The target is a bacterial protein containing a DUF4325 domain, and the sequence shown may be only one domain of it. Its site spans helices and adjoining loops and mixes charged, polar and nonpolar side chains.

Target sequence: MDEVKKSVYQIVGNPVCVEADDGMKVYAVLKEFLDHNQTVSLSFLNVEMLTSAFLNTAIGLLYKDYPEEIIKRYVKLEDMQPTDAELLKRVVNTAKLYYKDPERMKKSVKAILGEE

Starting binder, an antibody Fv: VH: DVQLQESGPSLVKPSQTLSLTCSVTGDSVSSTVWSWIRKFPGNRLEYMGYVSSIGDTFYNPSLKSRISITRDTSKNQYYLDLNSVTTEDTATYYCANKGLDYWGQGTLVTVSA VL: DIVLTQSPATLSVTPGNSVSLSCRASQSIFEDLHWYQQKSHESPRLLIKYADTLESGIPSRFSGSGSGTDFTLSINSVETEDFGMYFCQQTYNRLFTFGGGTKLEIK

Modelled complex:
């Protein structure tokens, strides 16, 4: 089976990926692949700017809904610049910690999604 | 290494448009996000906004009806226009890259009658 | 808007002593807090990124810590070249905001 590639730039429609709402679009795409046990390669080519607000919902939120082994098996990340990869590592580490503590997770999800 | 240089008038009258140029060397204006920041007397810094590689802009909501950020890729420059200035717009204006790790030297603009 | 509150506003120190500067965020910004130094007649200079990561070329007497809402910049054995303004800044979202600054001055 050929690996399916998805572009963050194409999913969001903008090289500036900085809002939680845009992160939810990426999350929704990845969720479809994970729910069907299908591998997806997510490319960050042409993404010029990332924030934690975006990445917490695009990627970090997966750690609420799926075991880490499942995420690592099916979601491949490509074309990240070194500084973006470092930011993502921080986001993932924080997400793993937060989903061990349900009360802190509730507060973090509100902040990540930009809710009042 | 990226270098940024602000240029423009140092004195602008109230109700006029403040217009500044940032000249970029060591990178392309069309390759990434470029920002404007200002520092008021009393050391308060304010992020003003950015322009992306495809020309999309973000403006600080406090400025959105008065601010315009544009670019000229053939000159490798980007610009700040701030309309209808008052004395409260007196500040040092900086251009910077997306990560705010490269800044221009800054240019003081005084708004005075 | 995410508000960053720095304290103290002014810190007087004798060279050789150590200091800590505080920055507090109005909401959790995780580790997305950066520290800048601005000396007289200079542009801001990035010192620490992501709360605790020392920028290349910055002396090791500078260090940062914190996460969530409370952040600290520490300077061990302050040198005369360290006097000036210090700002914290967040990149959690696209509307970047800065703290009001702490002035580090000679006692």
């Amino acid at each position: 089976m050929d690996e399916v590639k998805k572009s963050v730039y194409q999913i969001v429609g903008n090289p500036v990926c900085v809002e939680a709402d845009d992160g939810m679009k990426v999350y929704a795409v990845l969720k479809e692949f994970l729910d069907h046990n299908q591998t997806v390669s997510l490319s960050f080519l042409n993404v010029e700017m990332l924030t934690s607000a975006f990445l917490n919902t695009a990627i970090g939120l997966l750690y609420k809904d799926y075991p880490e082994e499942i995420i690592k098996r099916y979601v491949k990340l490509e074309d990240m610049q070194p500084t973006d990869a470092e930011l993502l590592k921080r986001v993932v580490n924080t997400a793993k910690l937060y989903y061990k503590d349900p009360e802190r997770m509730k507060k973090s999800v509100k902040a990540i999604l930009g809710e009042e | 290494d990226v270098q940024l240089q602000e240029s423009g008038p140092s004195l602008v009258k109230p109700s006029q448009t403040l217009s500044l140029t940032c000249s970029v060397t060591g990178d392309s204006v069309s390759s990434t996000v470029w920002s404007w920041i200002r520092k008021f007397p009393g050391n308060r810094l304010e992020y003003m906004g950015y322009v992306s590689s495809i020309g999309d802009t973000f403006y600080n909501p406090s400025l959105k009806s008065r601010i315009s950020i544009t670019r000229d890729t053939s000159k490798n420059q980007y610009y700040l226009d701030l309309n209808s200035v008052t004395t409260e717009d007196t500040a040092t204006y900086y251009c910077a890259n997306k990560g705010l790790d490269y800044w221009g030297q800054g240019t003081l603009v005084t708004v005075s009658a | 808007d995410i508000v960053l509150t720095q304290s103290p506003a002014t810190l007087s120190v004798t060279p050789g002593n150590s200091v800590s500067l505080s920055c507090r965020a109005s909401q959790s910004i995780f580790e997305d807090l950066h520290w800048y130094q601005q000396k007289s007649h200079e542009s801001p200079r990035l010192l620490i990124k992501y709360a605790d990561t020392l920028e290349s070329g910055i002396p090791s007497r500078f260090s940062g810590s914190g996460s969530g809402t409370d952040f600290t910049l520490s300077i061990n054995s302050v040198e005369t070249e360290d006097f000036g303004m210090y700002f914290c800044q967040q990149t959690y979202n696209r509307l970047f905001t800065f703290g009001g600054g702490t002035k580090l001055e000679i006692k």

Heavy- and light-chain residues take the prefixes H: and L:, and target residues take none. Numbering is sequential along each chain and follows no antibody scheme. The structures are computed, not measured, so every effect on binding is a prediction.

At the start, the heavy chain meets the target loops at N14, P15, V16, E48 and M49. The light chain touches V18, E19 and M49, along with helical residues including S52, A53, L87 and R90. This Fv is the first working design, against which edits are compared until another replaces it.

The first design, H:T32E/H:V33W/L:R94E, is a far poorer predicted binder. It has no reliable pose, so only the original contacts offer clues. H:T32 grazes E48 and L:R94 forms a salt bridge with E19, so both new glutamates could face like charges. Tryptophan may also be too bulky where H:V33 rests on M49.

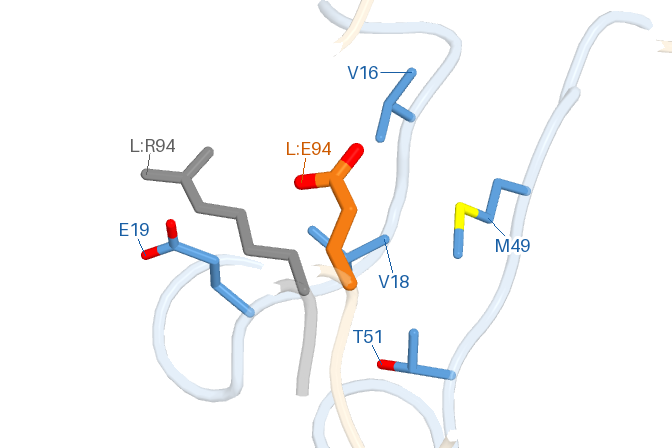
L:R94E near V18 and E19, with the old side chain gray, the new one orange and target residues blue, as in all close-ups. Here and below, any dashes link polar atoms that lie close in one sampled model; the text goes by what most predictions agree on, which may be fewer bonds.

With H:Y50F/L:F96L, predicted binding is weaker. Phenylalanine at H:50 keeps the contact with V16 and also reaches M49. At L:96, however, the ring that lay against M49 gives way to a leucine with no consistent target contact. Methionine packs well against aromatic faces, and that loss may outweigh the gain.

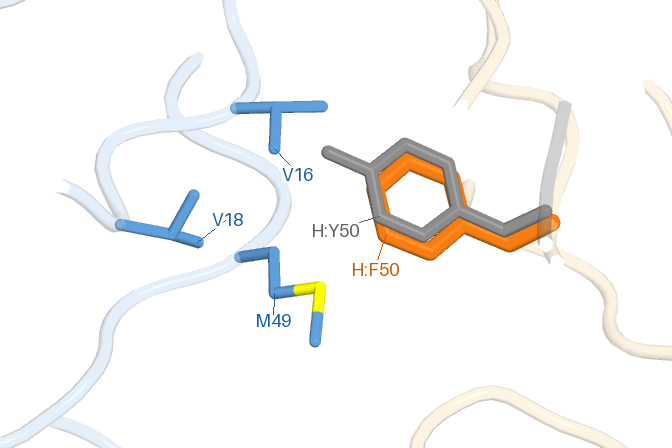
H:Y50F with V16, V18 and M49.

H:T32S/L:R94E comes out behind in the prediction. Serine at H:32 skims E48 much as threonine does. L:E94 still lies against V18, but its carboxylate is now close to that of E19. Turning attraction into repulsion is the likely cost, and a new salt bridge from L:E31 to R90 does not rescue the design.

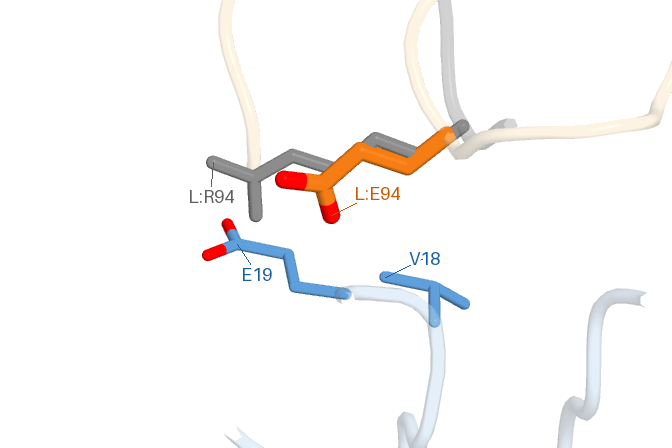
L:R94E beside V18 and E19.

L:D32N/L:D52F/L:Y92S is predicted to impair binding severely, and no dependable pose emerges. In the working design, L:D32 hydrogen-bonds to S52, while L:Y92 covers S52 and A53 and makes a backbone hydrogen bond with A53. Shrinking the tyrosine and neutralizing the aspartate may undermine this patch. The third edit removes an acid on the fringe of R90.

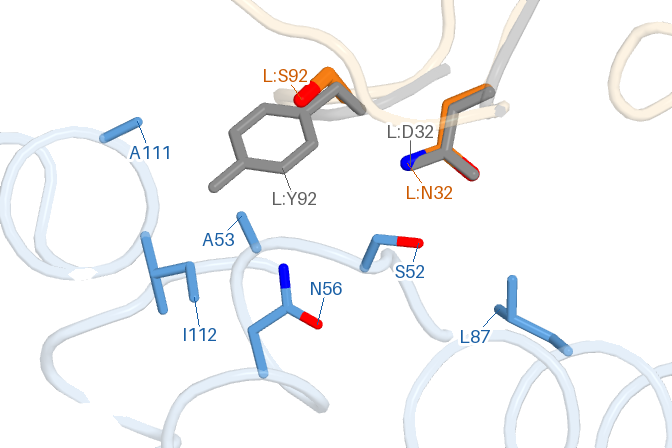
L:Y92S and L:D32N laid onto the earlier design's pose, near S52, A53 and N56.

L:T91L/L:R94K/L:F96W is inferior by the score. L:L91 only brushes V18, M49 and T51, and L:W96 packs on M49 as phenylalanine does. L:K94 touches E19 and hydrogen-bonds to it through backbone, but arginine's salt bridge and V18 packing are gone. Two enlarged residues in one loop may keep the lysine from settling well.

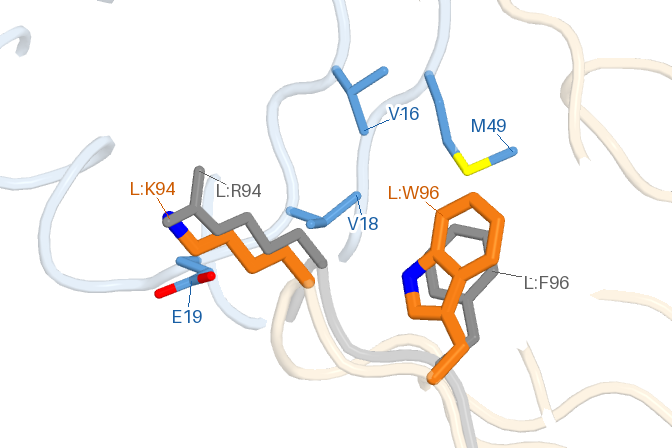
L:R94K and L:F96W near V16, V18, E19 and M49, with the old binder laid onto the new pose.

For L:Y92D/L:R94N, predicted binding is much weaker, and the pose is too uncertain to read. The edits remove the ring over S52 and A53 and the positive charge paired with E19. Short polar side chains probably cannot replace either, though their separate costs are unknown.

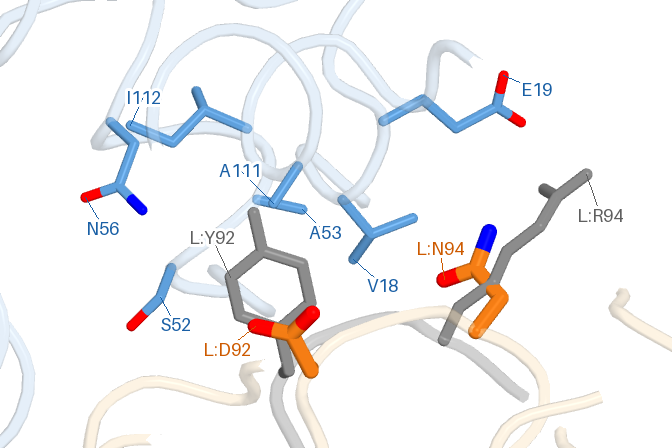
L:Y92D and L:R94N laid onto the earlier design's pose, near V18, E19, S52 and A53.

H:D56T/L:R94K is a better predicted binder and becomes the working design. Threonine keeps the hydrogen bond to N14 without carrying a charge. Lysine here preserves both the E19 salt bridge and the packing on V18 and E19, so its earlier behavior may reflect its altered neighbors. With the same contacts before and after, the source of the gain is unclear.

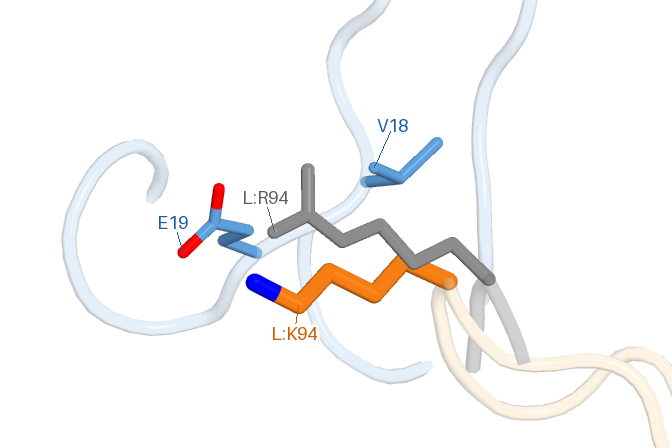
L:R94K against V18 and E19.

L:F30D/L:Y50W comes out ahead in the prediction, and both edits are carried forward. L:F30 lies against N56 and T94, whereas aspartate accepts a hydrogen bond from N56, a natural match for an amide. Tryptophan at L:50 retains L87 and R90, offering a broader ring to the leucine and the long arginine side chain. Either edit or both could be responsible.

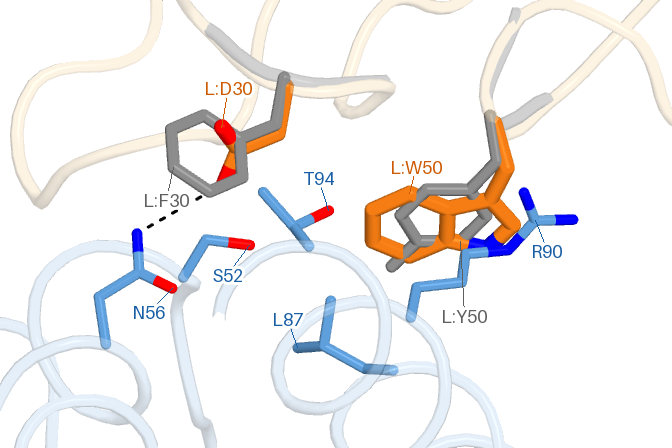
L:F30D and L:Y50W among S52, N56, L87, R90 and T94.

H:T56L/L:W50I is far inferior by the score. H:L56 touches N14 but has no hydroxyl to bond with it. L:I50 still contacts R90 and gains a backbone hydrogen bond there, but loses L87. Aliphatic side chains seem poor substitutes for a polar partner to N14 and a flat ring beside arginine.

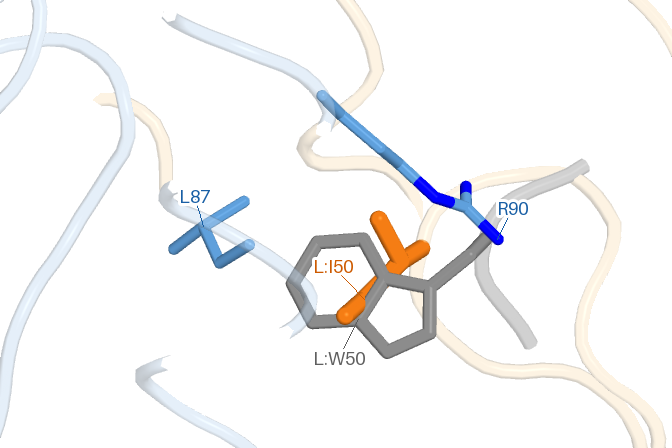
L:W50I next to L87 and R90.

H:Y50M/H:T56S/L:T91D is predicted to improve binding, and it takes over as the working design. Flexible H:M50 spans V16 and M49, and H:S56 maintains the N14 hydrogen bond. L:D91, like threonine, hardly reaches T51. Elsewhere, H:K98 gains packing on E48 and a salt bridge with D84, and L:E31 pairs with R90. The benefit may therefore come partly from how the whole interface settles.

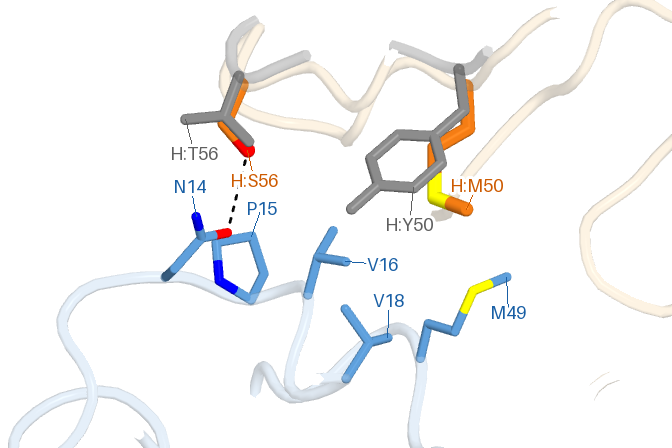
H:Y50M and H:T56S with N14, P15, V16 and M49.

The design L:E31Y/L:K94H is a poorer predicted binder. L:Y31 gives up the R90 salt bridge for glancing contact with R90 and T94. Histidine, usually uncharged, preserves packing on V18 and E19 but not the ion pair. A bridge from L:D52 to R90 disappears too, suggesting that ring contacts do not compensate for lost charge pairing here.

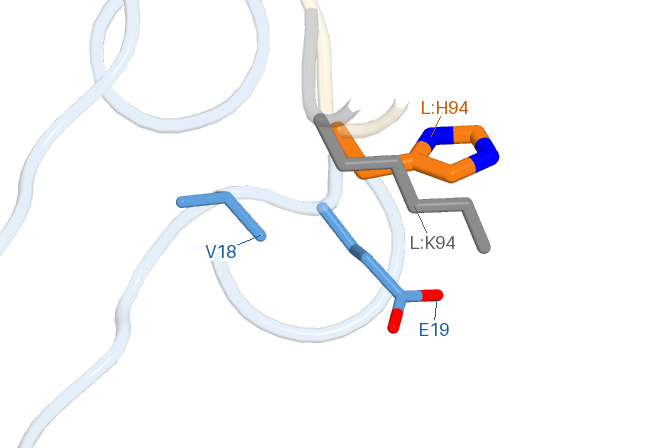
L:K94H beside V18 and E19.

Predicted binding is also weaker with H:S56G/L:D30I/L:K94R. Glycine and isoleucine forfeit the hydrogen bonds to N14 and N56. L:R94 packs on V18 and E19 and bonds to the V18 backbone, but forms no salt bridge. H:S52 and H:I54 gain contacts, while the H:K98 bridge to D84 and the L:E31 bridge to R90 vanish. The polar losses plausibly dominate.

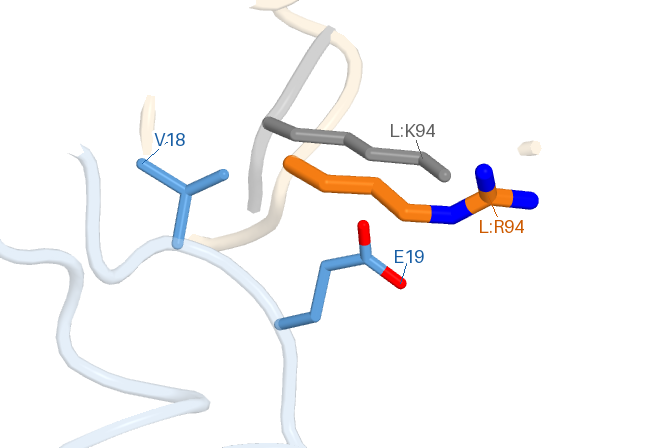
L:K94R with V18 and E19.

H:S56D/L:F96I is inferior by the score. Aspartate at H:56 bonds to N14 in the starting Fv, but here it only skirts N14 and P15, so that interaction appears to depend on context. L:I96, like leucine before it, makes no lasting target contact, which again suggests that reaching M49 from this position takes an aromatic ring.

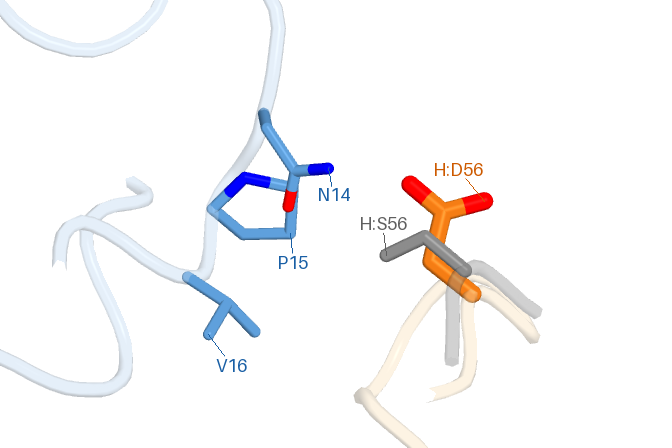
H:S56D near N14, P15 and V16.

H:I54V/L:N93R is predicted to impair binding. Valine still packs on P15, and L:R93 stays marginal to V18, T51 and A53, so local contacts explain little. Farther away, L:K94 gains a backbone bond to V18, but H:K98 loses its E48 packing and D84 bridge, and L:D52 no longer pairs with R90. These indirect changes may account for the decline.

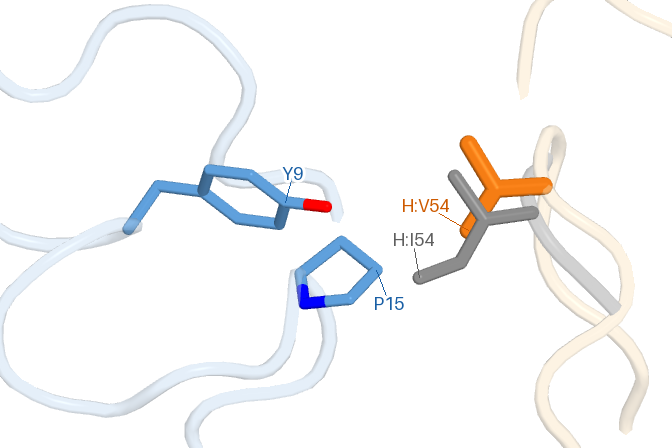
H:I54V with Y9 and P15.

H:S52E/L:D30N falls far behind in the prediction. H:E52 packs on P15 and V16, which serine only grazes, but brings a negative charge close to E48. The neighboring H:S56 loses its bond to N14, and L:N30 fails to keep aspartate's bond to N56. Repulsion and lost hydrogen bonds probably outweigh the added packing.

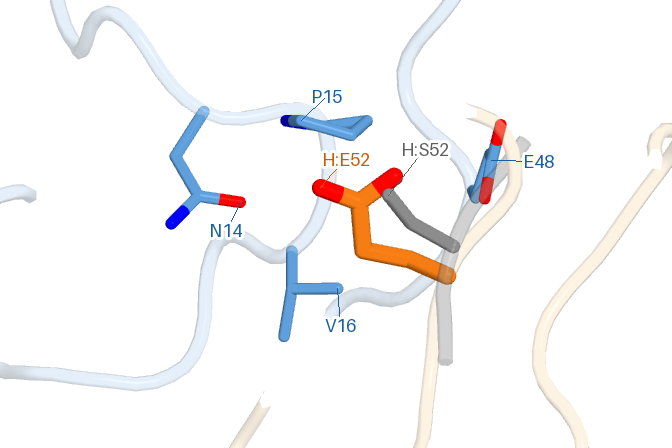
H:S52E among N14, P15, V16 and E48.

H:T32Q/H:S52T/H:K98R yields a poorer predicted binder. H:Q32 remains peripheral to E48, while H:T52 packs on P15 and E48 and the H:S56 bond to N14 is lost. H:R98 retains the D84 bridge and the bond to the E48 backbone, but lacks lysine's Q81 hydrogen bond and its packing on E48 and M49. Charge alone may not suffice in this spot.

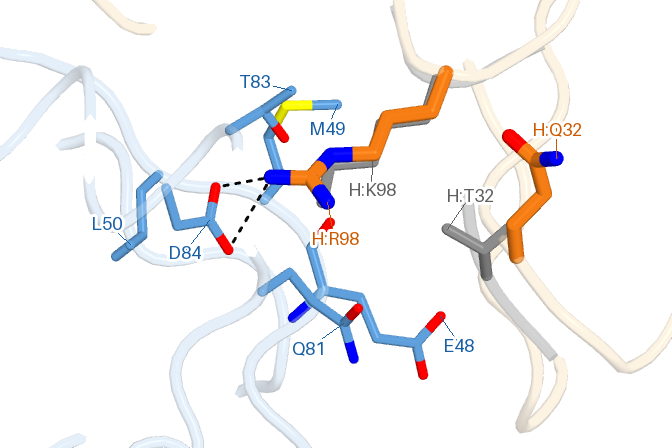
H:K98R and H:T32Q near E48, M49, Q81 and D84.

With L:W50H/L:F96W, the design comes out behind in the prediction. In the working design, L:W50 lies against E86 and R90. The smaller histidine contacts and hydrogen-bonds to R90 but loses E86. L:W96 keeps M49, yet the D84 and L:E31 salt bridges and the H:K98 packing on E48 are lost. Changing the ring sizes may shift the chains against the target.

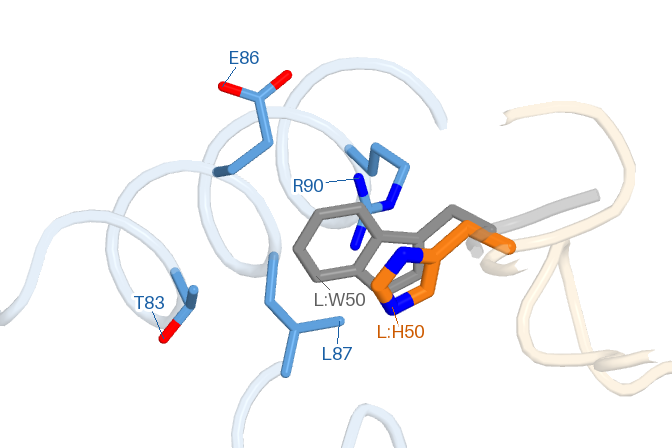
L:W50H beside E86, L87 and R90.

L:W50Y/L:D91H/L:K94E is a much poorer predicted binder. L:Y50 packs only on R90, and L:H91 stays at the edge of T51. L:E94 retains its packing but sets a like charge beside E19. The bridges from H:K98 to D84 and from L:E31 and L:D52 to R90 also disappear, pointing to a broad loss of charge complementarity.

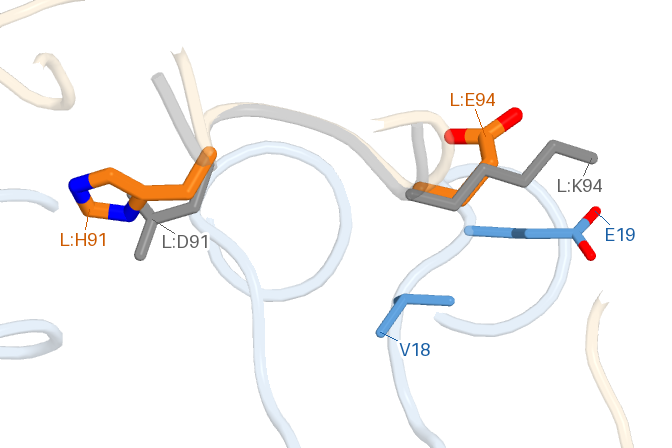
L:K94E and L:D91H with V18 and E19.

The best design overall is the one completed by H:Y50M/H:T56S/L:T91D. Relative to the start, it carries H:Y50M/H:D56S/L:F30D/L:Y50W/L:T91D/L:R94K. Its predicted binding is far stronger, and its interface is modeled with confidence.

Its sequence: VH: DVQLQESGPSLVKPSQTLSLTCSVTGDSVSSTVWSWIRKFPGNRLEYMGMVSSIGSTFYNPSLKSRISITRDTSKNQYYLDLNSVTTEDTATYYCANKGLDYWGQGTLVTVSA VL: DIVLTQSPATLSVTPGNSVSLSCRASQSIDEDLHWYQQKSHESPRLLIKWADTLESGIPSRFSGSGSGTDFTLSINSVETEDFGMYFCQQDYNKLFTFGGGTKLEIK

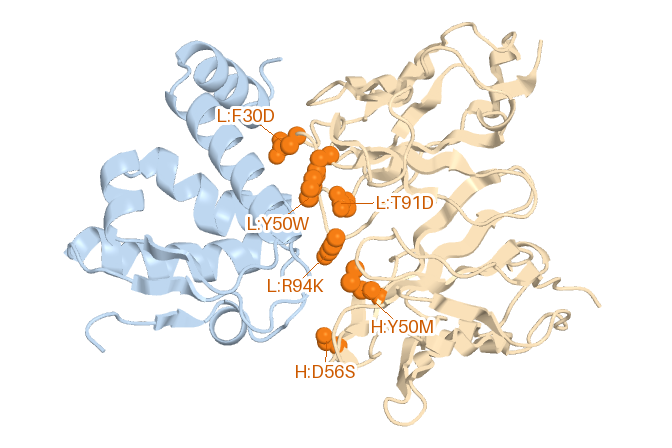
The whole final complex, with the target pale blue, the binder pale orange and the side chains that differ from the start as orange spheres.

Because every design combines edits, the preferences at individual positions are inferences. The predictions favor matched charges across the site: lysine at L:94 for E19, lysine at H:98 for D84, Q81 and the E48 backbone, and acids at L:31 and L:52 for R90, which also bonds to L:T53. They favor small hydrogen-bonding side chains as well, with serine or threonine at H:56 for N14, serine at H:53 for E48, and aspartates at L:30 and L:32 for N56 and S52.

For packing, the favored arrangement surrounds M49 with H:V33, H:M50 and L:F96, with H:M50 also covering V16 and H:I54 resting on P15. Tyrosine at L:92 lies over S52 and A53, and tryptophan at L:50 lies against E86 and R90. The predictions argue against acids at L:94 or H:52, where they meet E19 or E48, against leucine or isoleucine at L:96, against smaller side chains at L:50 and L:92, and against trading the hydrogen bonds to N14 and N56 for nonpolar contact.